Designing a nanobody against a Bacillota acylphosphatase

The target is an acylphosphatase from Bacillota.

Target sequence: MKRYNMIFKGRVQGVGFRYKSYLLANELGLTGDVNNLYDGDVELNIQGDREKIDLFLEKLAMDRFIRIDDIEIKEKELINNEEKFKLS

Starting nanobody, numbered sequentially along the chain: QVQLVETGGGLVQPGGSLRLSCTASGFTFSSYGMNWVRQAPGKGLEWLSGIISDSEFIYYADSVKGRFTISRDNAKNTLYLQMNSLQPDDTAVYFCARGVSFGRTKGLSYWGQGTQVTVSS

In silico complex, binder last:
């Protein structure tokens, strides 16, 4: 089990990023949330099995309209009792 | 203007090693993920490896995992690929490219001109 805070940079707002993250994370049994930031970035917190997190990133980057220029990633402490991935 | 310039290609014998460099200019290198991609003769583009701006996440294609090592020096605006245990089927033009793709060439926005690597006896 790992938890990460991620800031996605690029063409990441207005392209369905949050909804696609929500559907994909819940399909993979990952928990967390996703938010648009004022500066045009997307902030994502994600928790679960590291291999599932890697698969989540791979699948998200496959999207036709999302272009990721960079991601800032920080490992965080696990959160107890987080049961789903939420849209914000 | 964004510019990426690959160097370090050449002729090497099977089992040999090479180190490729990609020097970036015209953008804030430290703010972008970077990748290596190759194109073998008569074939399509093959993504090899990617690295995010702070080097916390590194990804490799299965075909090169364990043999190639991506790295970056943000102070020198340079991306590197250390290639070990080279074989004839590693012969290709090697490109660096900007962005984050996690195993694909789609979504990479700027590409260098490429450097030729030839592995032959």
């Amino acid at each position: 089990m790992k938890r990460y805070n991620m800031i996605f940079k690029g063409r990441v707002q207005g392209v369905g990023f949050r909804y696609k993250s929500y559907l994909l994370a819940n399909e993979l049994g990952l928990t967390g949330d996703v938010n648009n930031l004022y500066d045009g970035d997307v902030e994502l917190n994600i928790q679960g099995d590291r291999e599932k997190i890697d698969l989540f990133l791979e699948k998200l980057a496959m999207d036709r309209f999302i272009r990721i220029d960079d991601i800032e990633i920080k490992e965080k402490e696990l959160i107890n009792n987080e049961e789903k991935f939420k849209l914000s | 203007q964004v510019q990426l310039v690959e160097t370090g290609g050449g002729l090497v014998q099977p089992g040999g090693s090479l180190r490729l460099s990609c020097t970036a200019s015209g953008f804030t290198f430290s703010s972008y993920g970077m990748n290596w991609v190759r194109q073998a003769p008569g074939k399509g583009l093959e993504w090899l490896s990617g690295i995010i701006s702070d080097s916390e996440f590194i990804y490799y294609a299965d075909s090169v995992k364990g043999r190639f090592t991506i790295s970056r020096d943000n102070a020198k605006n340079t991306l590197y690929l250390q290639m070990n245990s080279l074989q004839p089927d590693d012969t290709a033009v090697y490109f660096c490219a900007r962005g984050v793709s996690f195993g694909r060439t789609k979504g990479l926005s700027y590409w260098g001109q490429g450097t030729q690597v030839t592995v032959s006896s």

All structures and binding outcomes here come from computation, and none has been measured.

How does G33S/I52Q/Y59K/S101N compare with the starting design, the initial template? In the binder, G33 in CDR1 hydrogen-bonds through its backbone to target strand residues D69 and D70, and I52 in CDR2 rests against target I73. Binder Y59 grazes target helix residues D54 and L57, while binder S101 grazes target A61.

Result: The candidate scores far below the template and has no reliable pose. Disturbing the strand contacts is a plausible cause, but no single swap can be blamed.

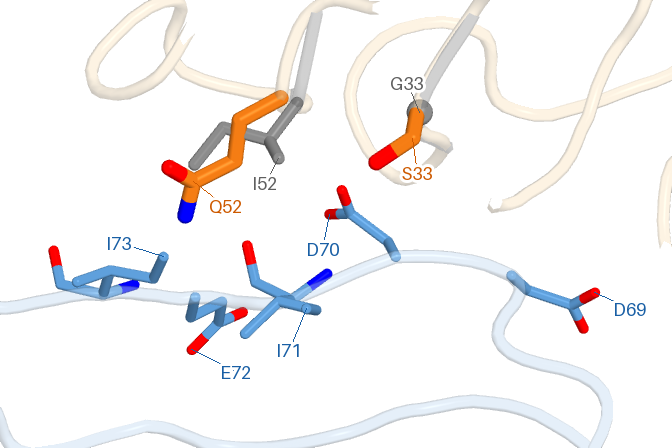
I52Q and G33S are laid onto the template's pose near target D69, D70 and I73, with old side chains gray, new ones orange and target residues blue. These views use one predicted model apiece and draw its polar contacts as dashes; the text goes by what most predictions agree on, which may be fewer bonds.

What does S31Y/S53Y/D54T/S101M do? Binder S53 in CDR2 hydrogen-bonds to target D70 through both backbone and side chain. Binder S31, D54 and S101 only brush target D70, I73 and A61, respectively.

Result: The modelled interface deteriorates. Binder Y53 keeps only the backbone bond, and as the pose shifts, binder V100 loses target D70 and binder F102 loses target I71. Serine's short hydroxyl probably suits the aspartate better than a bulky tyrosine does, although the other swaps may contribute.

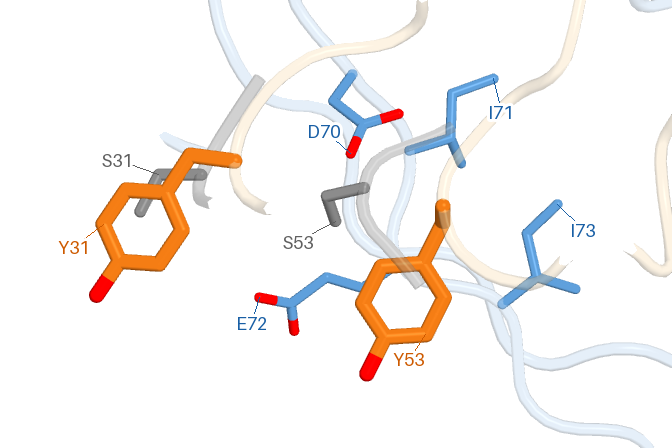
S53Y and S31Y appear beside target D70, I71, E72 and I73.

What happens with F102L? Binder F102 in CDR3 lies against L57, E58 and A61 on the target's helix and reaches I71 on its strand.

Result: This is a much poorer predicted binder, which cannot be placed with confidence. Leucine is still hydrophobic, so the site seems to need the reach or flat face of the ring too.

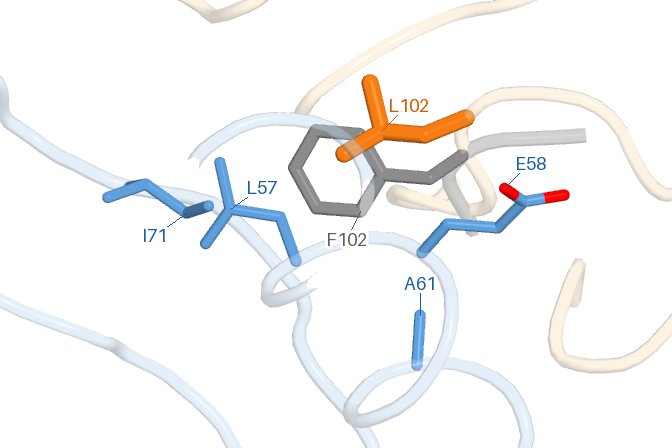
F102L is shown with target L57, E58, A61 and I71.

How does S53V/Y59L/S101N/G107D fare? Binder S53 hydrogen-bonds to target D70. Binder Y59 and S101 lightly touch the target helix, and binder G107 in CDR3 skims target R67.

Result: It is predicted to bind far worse, and no dependable pose emerges. Valine lacks the hydroxyl that bonds to target D70, a possible cause that this candidate does not isolate.

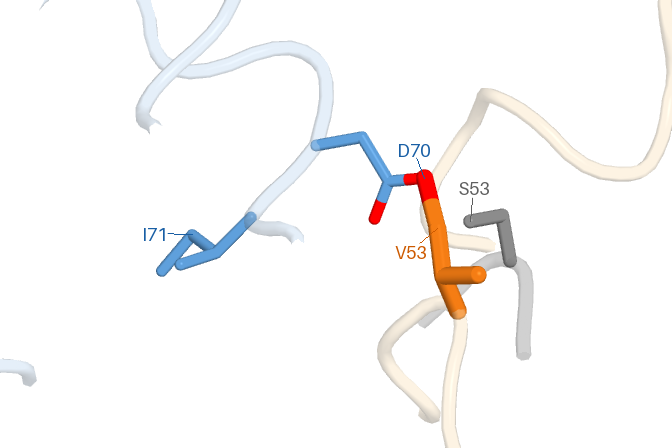
S53V is shown next to target D70 and I71.

What is the effect of V100H? Binder V100 in CDR3 makes a backbone-to-backbone hydrogen bond with target I68 and nestles against target I68 and D70.

Result: The candidate scores below the template. Binder H100 touches target D70 and I71 but loses I68. The pose shifts, giving CDR2 new helix contacts while binder Y32 and G33 lose their hold on target D69 and D70. The larger, more polar ring may not fit where the backbones meet.

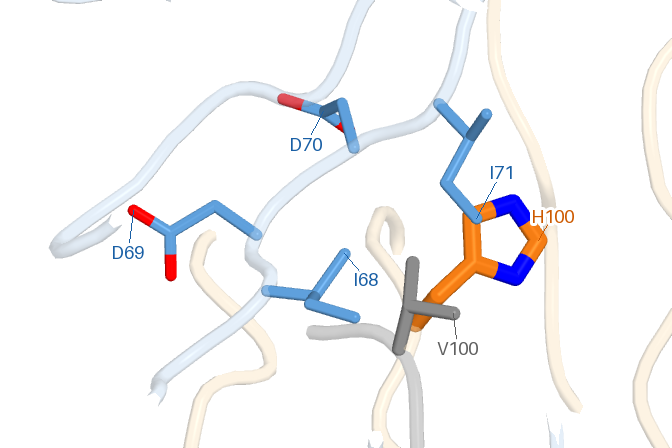
V100H appears along target I68, D69, D70 and I71.

Where does S53T/F57L/Y59K/F102Y land? Binder F57 in CDR2 covers target Y4, R50 and I73. Binder S53 bonds to target D70, binder Y59 grazes the helix, and binder F102 spans helix and strand.

Result: It is a poorer predicted binder. Binder K59 forms salt bridges with target D54 and E58, but the pose moves. Binder T53 leaves target D70 for Y4, binder L57 touches target R50 and D54, binder Y102 misses target I71, and binder G33 loses its strand bonds. The new charge pairs apparently cannot offset these losses.

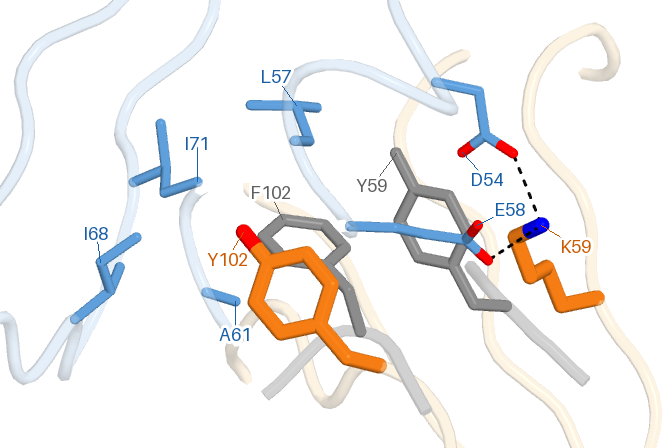
F102Y and Y59K are shown with target D54, L57, E58, A61 and I71.

What comes of I52A/V100I/S101L/R104N? Binder I52 touches target I73, and binder V100 sits on target I68 and D70. Further along CDR3, S101 brushes target A61 and R104 leans on target M62.

Result: The modelled interface deteriorates sharply, leaving the pose uncertain. Shorter side chains at binder positions 52 and 104 could give up packing, but their effects cannot be separated from the rest.

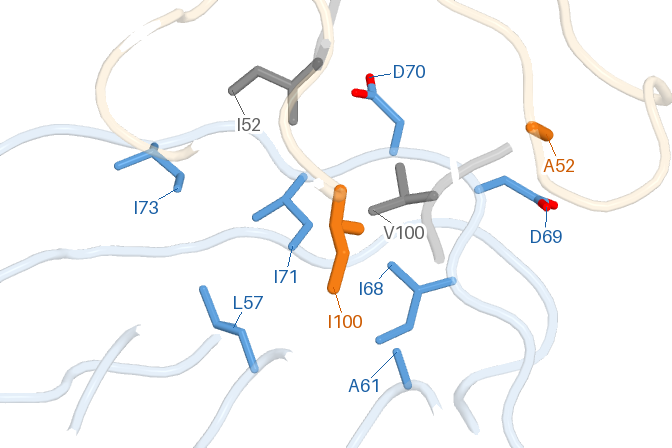
V100I and I52A appear near target I68, D70, I71 and I73.

How does I52L compare? The template is still the starting design, whose I52 rests against target I73.

Result: The candidate is predicted to bind better and becomes the template. Binder L52 keeps target I73 and adds I71. Leucine is the same size as isoleucine but branches farther from the backbone, which probably fits this hydrophobic stretch of strand more closely.

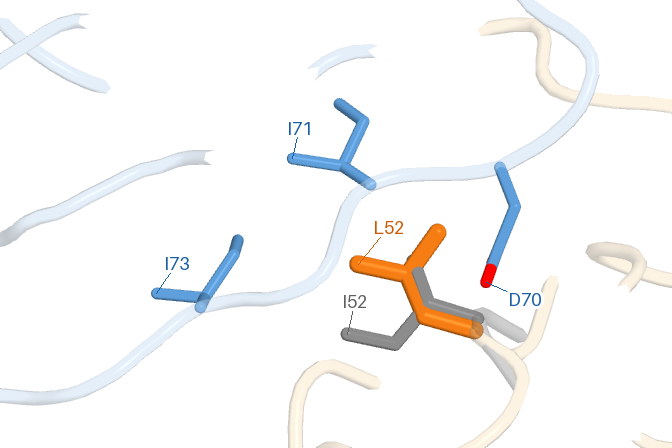
I52L is shown beside target D70, I71 and I73.

What does S31K do? Binder S31 in CDR1 makes only glancing contact with target D70.

Result: It scores far below the template, with no trustworthy pose. A lysine might seem suited to the nearby target aspartates, and the old residue's slight contact does not explain the drop.

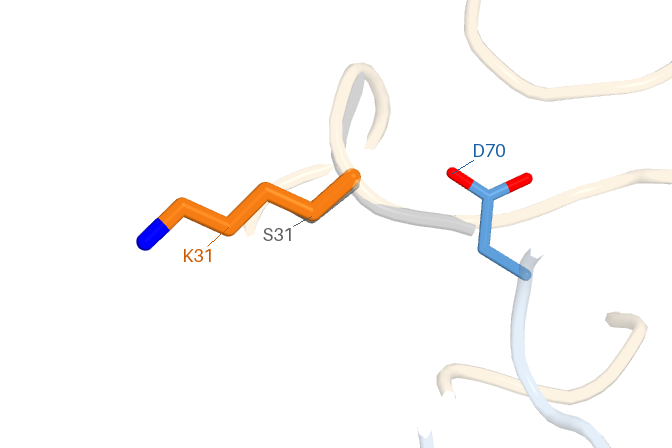
S31K is laid onto the template's pose near target D70.

How does L52F/V100G/F102P/R104N fare? Binder L52 and V100 lie along the target strand, binder F102 bridges strand and helix, and binder R104 touches target M62.

Result: This is a far poorer predicted binder. Binder F52 loses target I73, and binder P102 loses target L57 and I71. Binder G100 bonds to the backbone of target I68 and D69, and binder N104 to that of target A61, but both give up the earlier packing. The added hydrogen bonds seem a poor trade for so much hydrophobic contact.

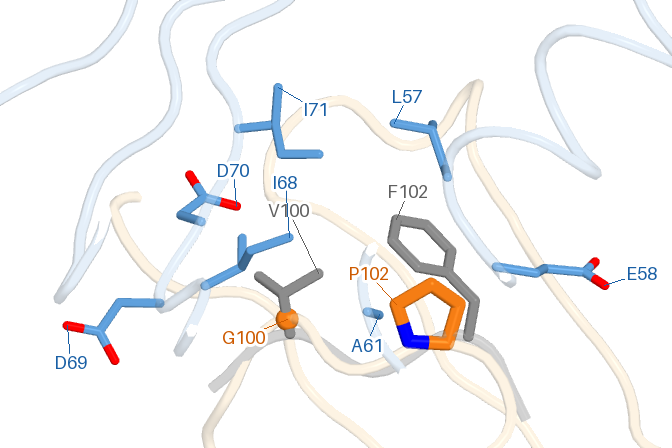
F102P and V100G appear with target L57, E58, A61, I68, D69 and I71.

What happens with S55L? Binder S55 in CDR2 has no persistent contact with the target.

Result: The modelled interface deteriorates greatly. Binder L55 finds no lasting partner either, and binder L52 loses target I73. The effect may be indirect, through the shape of the loop, though the contacts hardly account for its size.

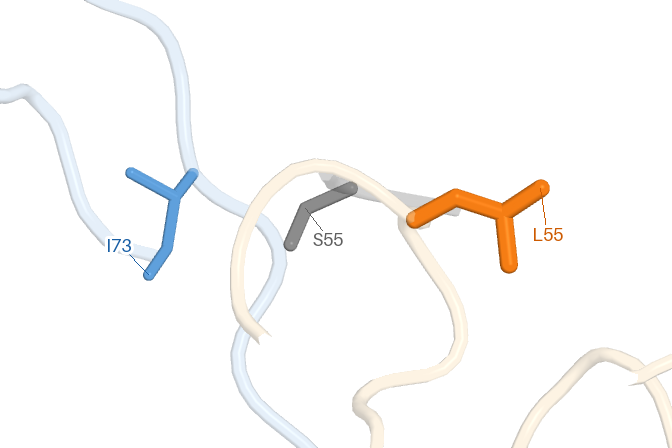
S55L is shown with target I73.

What does L52F do on its own? Binder L52 lies against target I71 and I73.

Result: The candidate is predicted to bind worse. Binder F52 keeps both partners and binder F57 gains target L57, but binder F102 loses target I71, and binder E56 comes close to the similarly charged target E75. The ring probably crowds its neighbors.

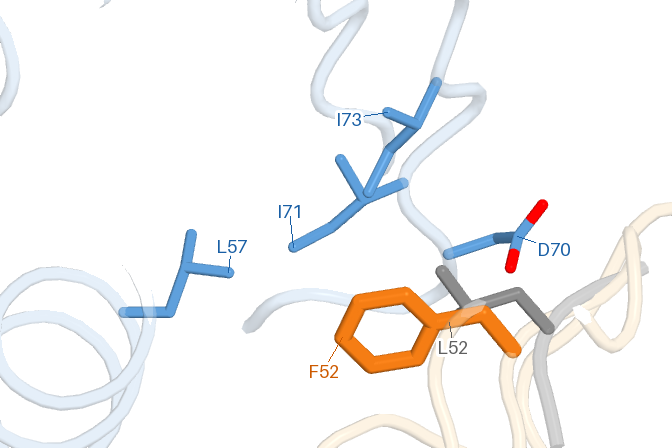
L52F appears among target L57, D70, I71 and I73.

How does Y32N compare? The ring of binder Y32 in CDR1 rests on target D69.

Result: It scores below the template. Binder N32 only grazes target D69 and D70, suggesting that a small amide cannot replace the ring's broad surface.

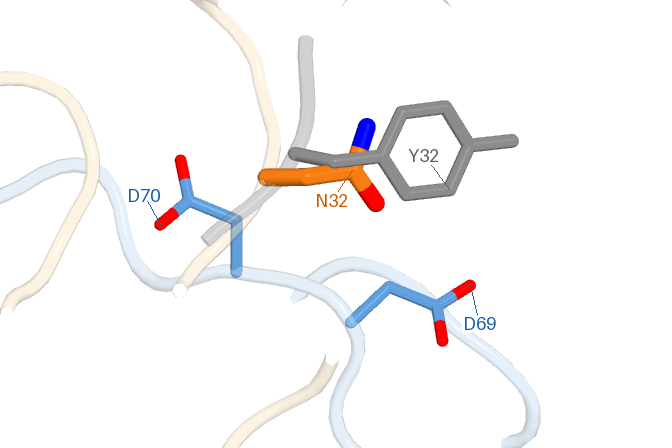
Y32N is shown beside target D69 and D70.

What comes of D54K/F57V/Y59M/V100L? In this template, binder D54 has no stable partner and binder Y59 skims the helix. Binder F57 covers target Y4, R50 and I73, while binder V100 meets target I68 and D70.

Result: The candidate is predicted to bind much worse, and its placement is unresolved. Losing the ring at binder position 57 or adding bulk at 100 could each contribute.

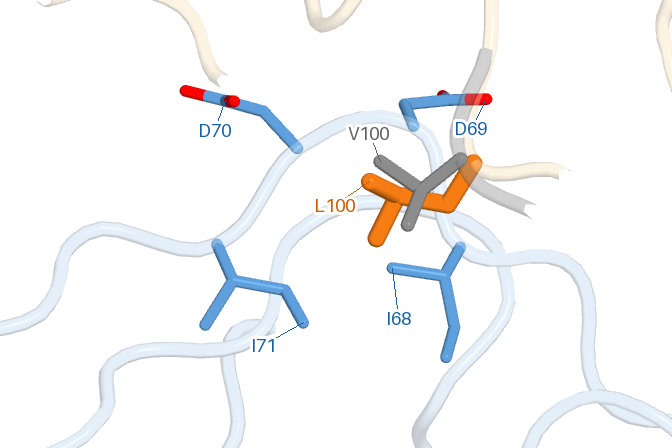
V100L is laid onto the template's pose along target I68, D69, D70 and I71.

Where does Y32S/S55G/V100G/S109P land? Binder Y32 touches target D69, and binder V100 touches target I68 and D70. Binder S55 and S109, the latter in CDR3, make no sustained contact.

Result: It falls far below the template and yields no convincing pose. Trimming binder positions 32 and 100 may strip packing from the strand, and proline may distort CDR3.

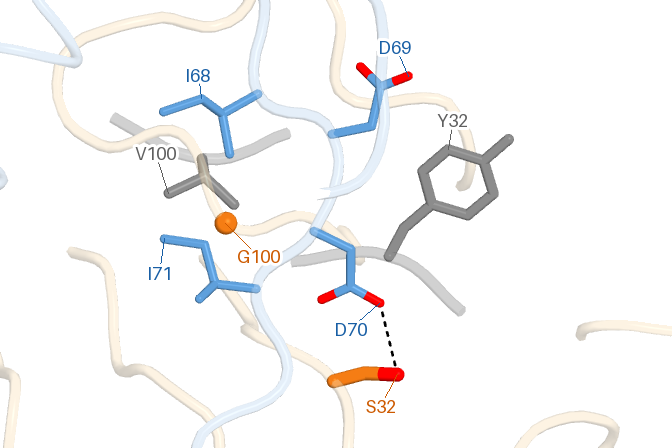
V100G and Y32S appear with target I68, D69, D70 and I71.

What is the effect of F102M? Binder F102 contacts target L57, E58, A61 and I71.

Result: The modelled interface deteriorates. Binder M102 holds the helix residues but misses target I71. Methionine costs less than leucine did here, perhaps because it is longer and more flexible, yet neither matches the ring.

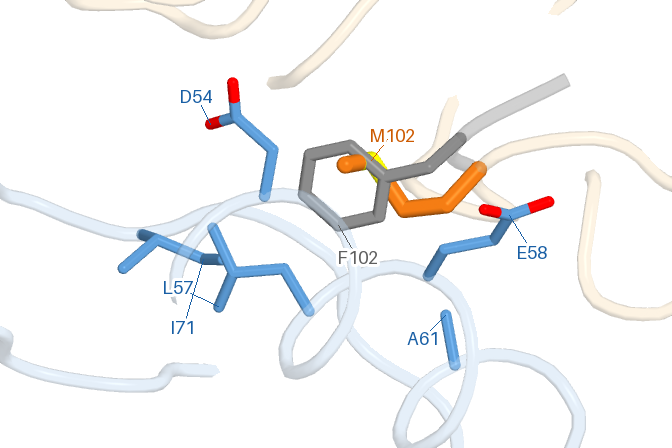
F102M is shown with target L57, E58, A61 and I71.

What is the effect of F57W? Binder F57 lies across target Y4, R50 and I73, where the strands meet the helix.

Result: The modelled interface improves, and F57W joins I52L in the template. Binder W57 retains those partners and also reaches target L57. The larger indole probably covers more of this broad patch.

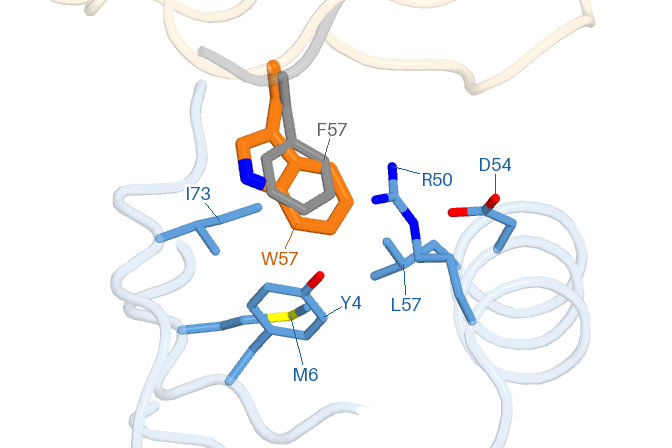
F57W appears among target Y4, M6, R50, D54, L57 and I73.

How does L52H fare? Binder L52 sits against the hydrophobic side chains of target I71 and I73.

Result: It is a much poorer predicted binder. Binder H52 touches both and adds a hydrogen bond to the backbone of target I71, but binder W57 loses target R50. Burying a polar ring may cost more than the bond returns and, as with phenylalanine, may displace neighbors.

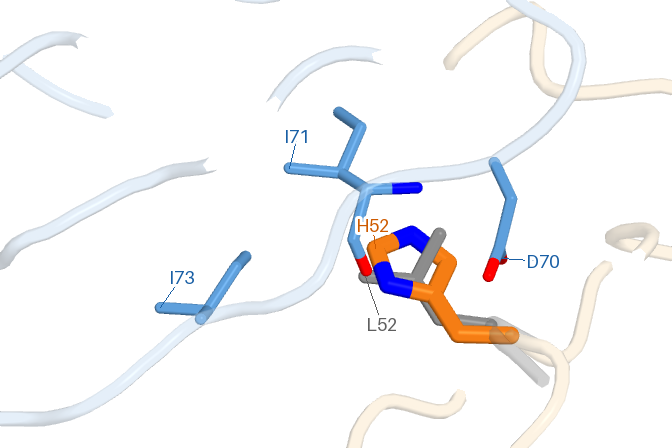
L52H is shown beside target D70, I71 and I73.

What happens with Y32F/S55G/E56D/S109T? Binder Y32 rests on target D69, binder E56 in CDR2 brushes target I73, and binder S55 and S109 have no regular partners.

Result: The candidate scores above the template and replaces it. Binder F32 keeps target D69, binder T109 meets target R67, and binder K106 gains a hydrogen bond to the backbone of target A61. Binder G55 and D56 make no lasting contact. The added CDR3 contacts may explain the gain, but no swap can be credited alone.

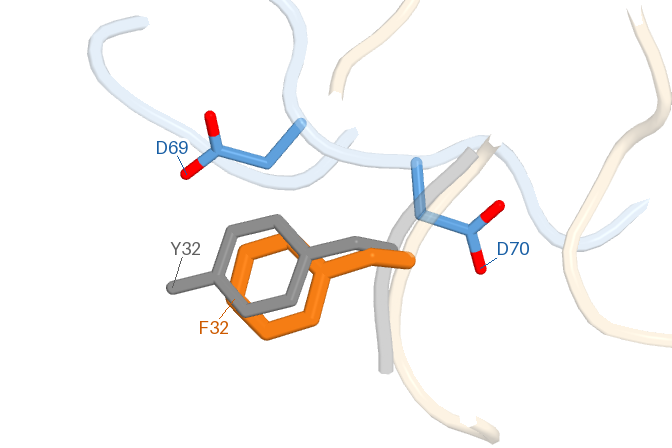
Y32F appears next to target D69 and D70.

The best design overall carries Y32F/I52L/S55G/E56D/F57W/S109T. It has a confidently modelled interface and is predicted to bind far better than the start.

Final sequence: QVQLVETGGGLVQPGGSLRLSCTASGFTFSSFGMNWVRQAPGKGLEWLSGILSDGDWIYYADSVKGRFTISRDNAKNTLYLQMNSLQPDDTAVYFCARGVSFGRTKGLTYWGQGTQVTVSS

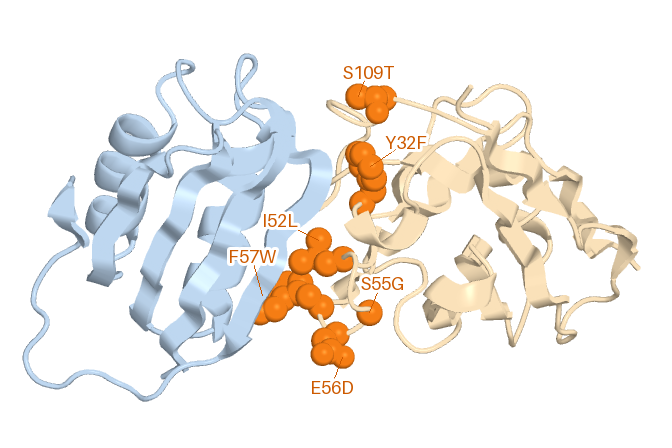
The whole final complex shows the target in pale blue and the binder in pale orange, with side chains that differ from the start as orange spheres.

Against this target, the predictions favor a binder that hydrogen-bonds along the strand at I68, D69 and D70. The backbones of binder G33 and V100 do this, together with the small hydroxyl-bearing S53. Compact valine at binder position 100 and an aromatic ring at 32 supply the packing around those bonds.

They also favor closely fitted hydrophobic side chains between the target's strands and helix: leucine at binder position 52 against target I71 and I73, tryptophan at 57 across target Y4, R50, L57 and I73, and phenylalanine at 102 linking the helix to target I71. At the edge, binder R104 rests on target M62, binder K106 bonds to the backbone of target A61, D63 and I66, and binder T109 touches target R67, though none of these edge positions is tested alone.

The predictions disfavor rings at binder position 52, histidine at 100, and removing the rings at 32 or 102. Positions with little contact also need care, as S31K and S55L show. In these models, a new salt bridge or hydrogen bond does not rescue a candidate that loses its strand pairing or hydrophobic fit.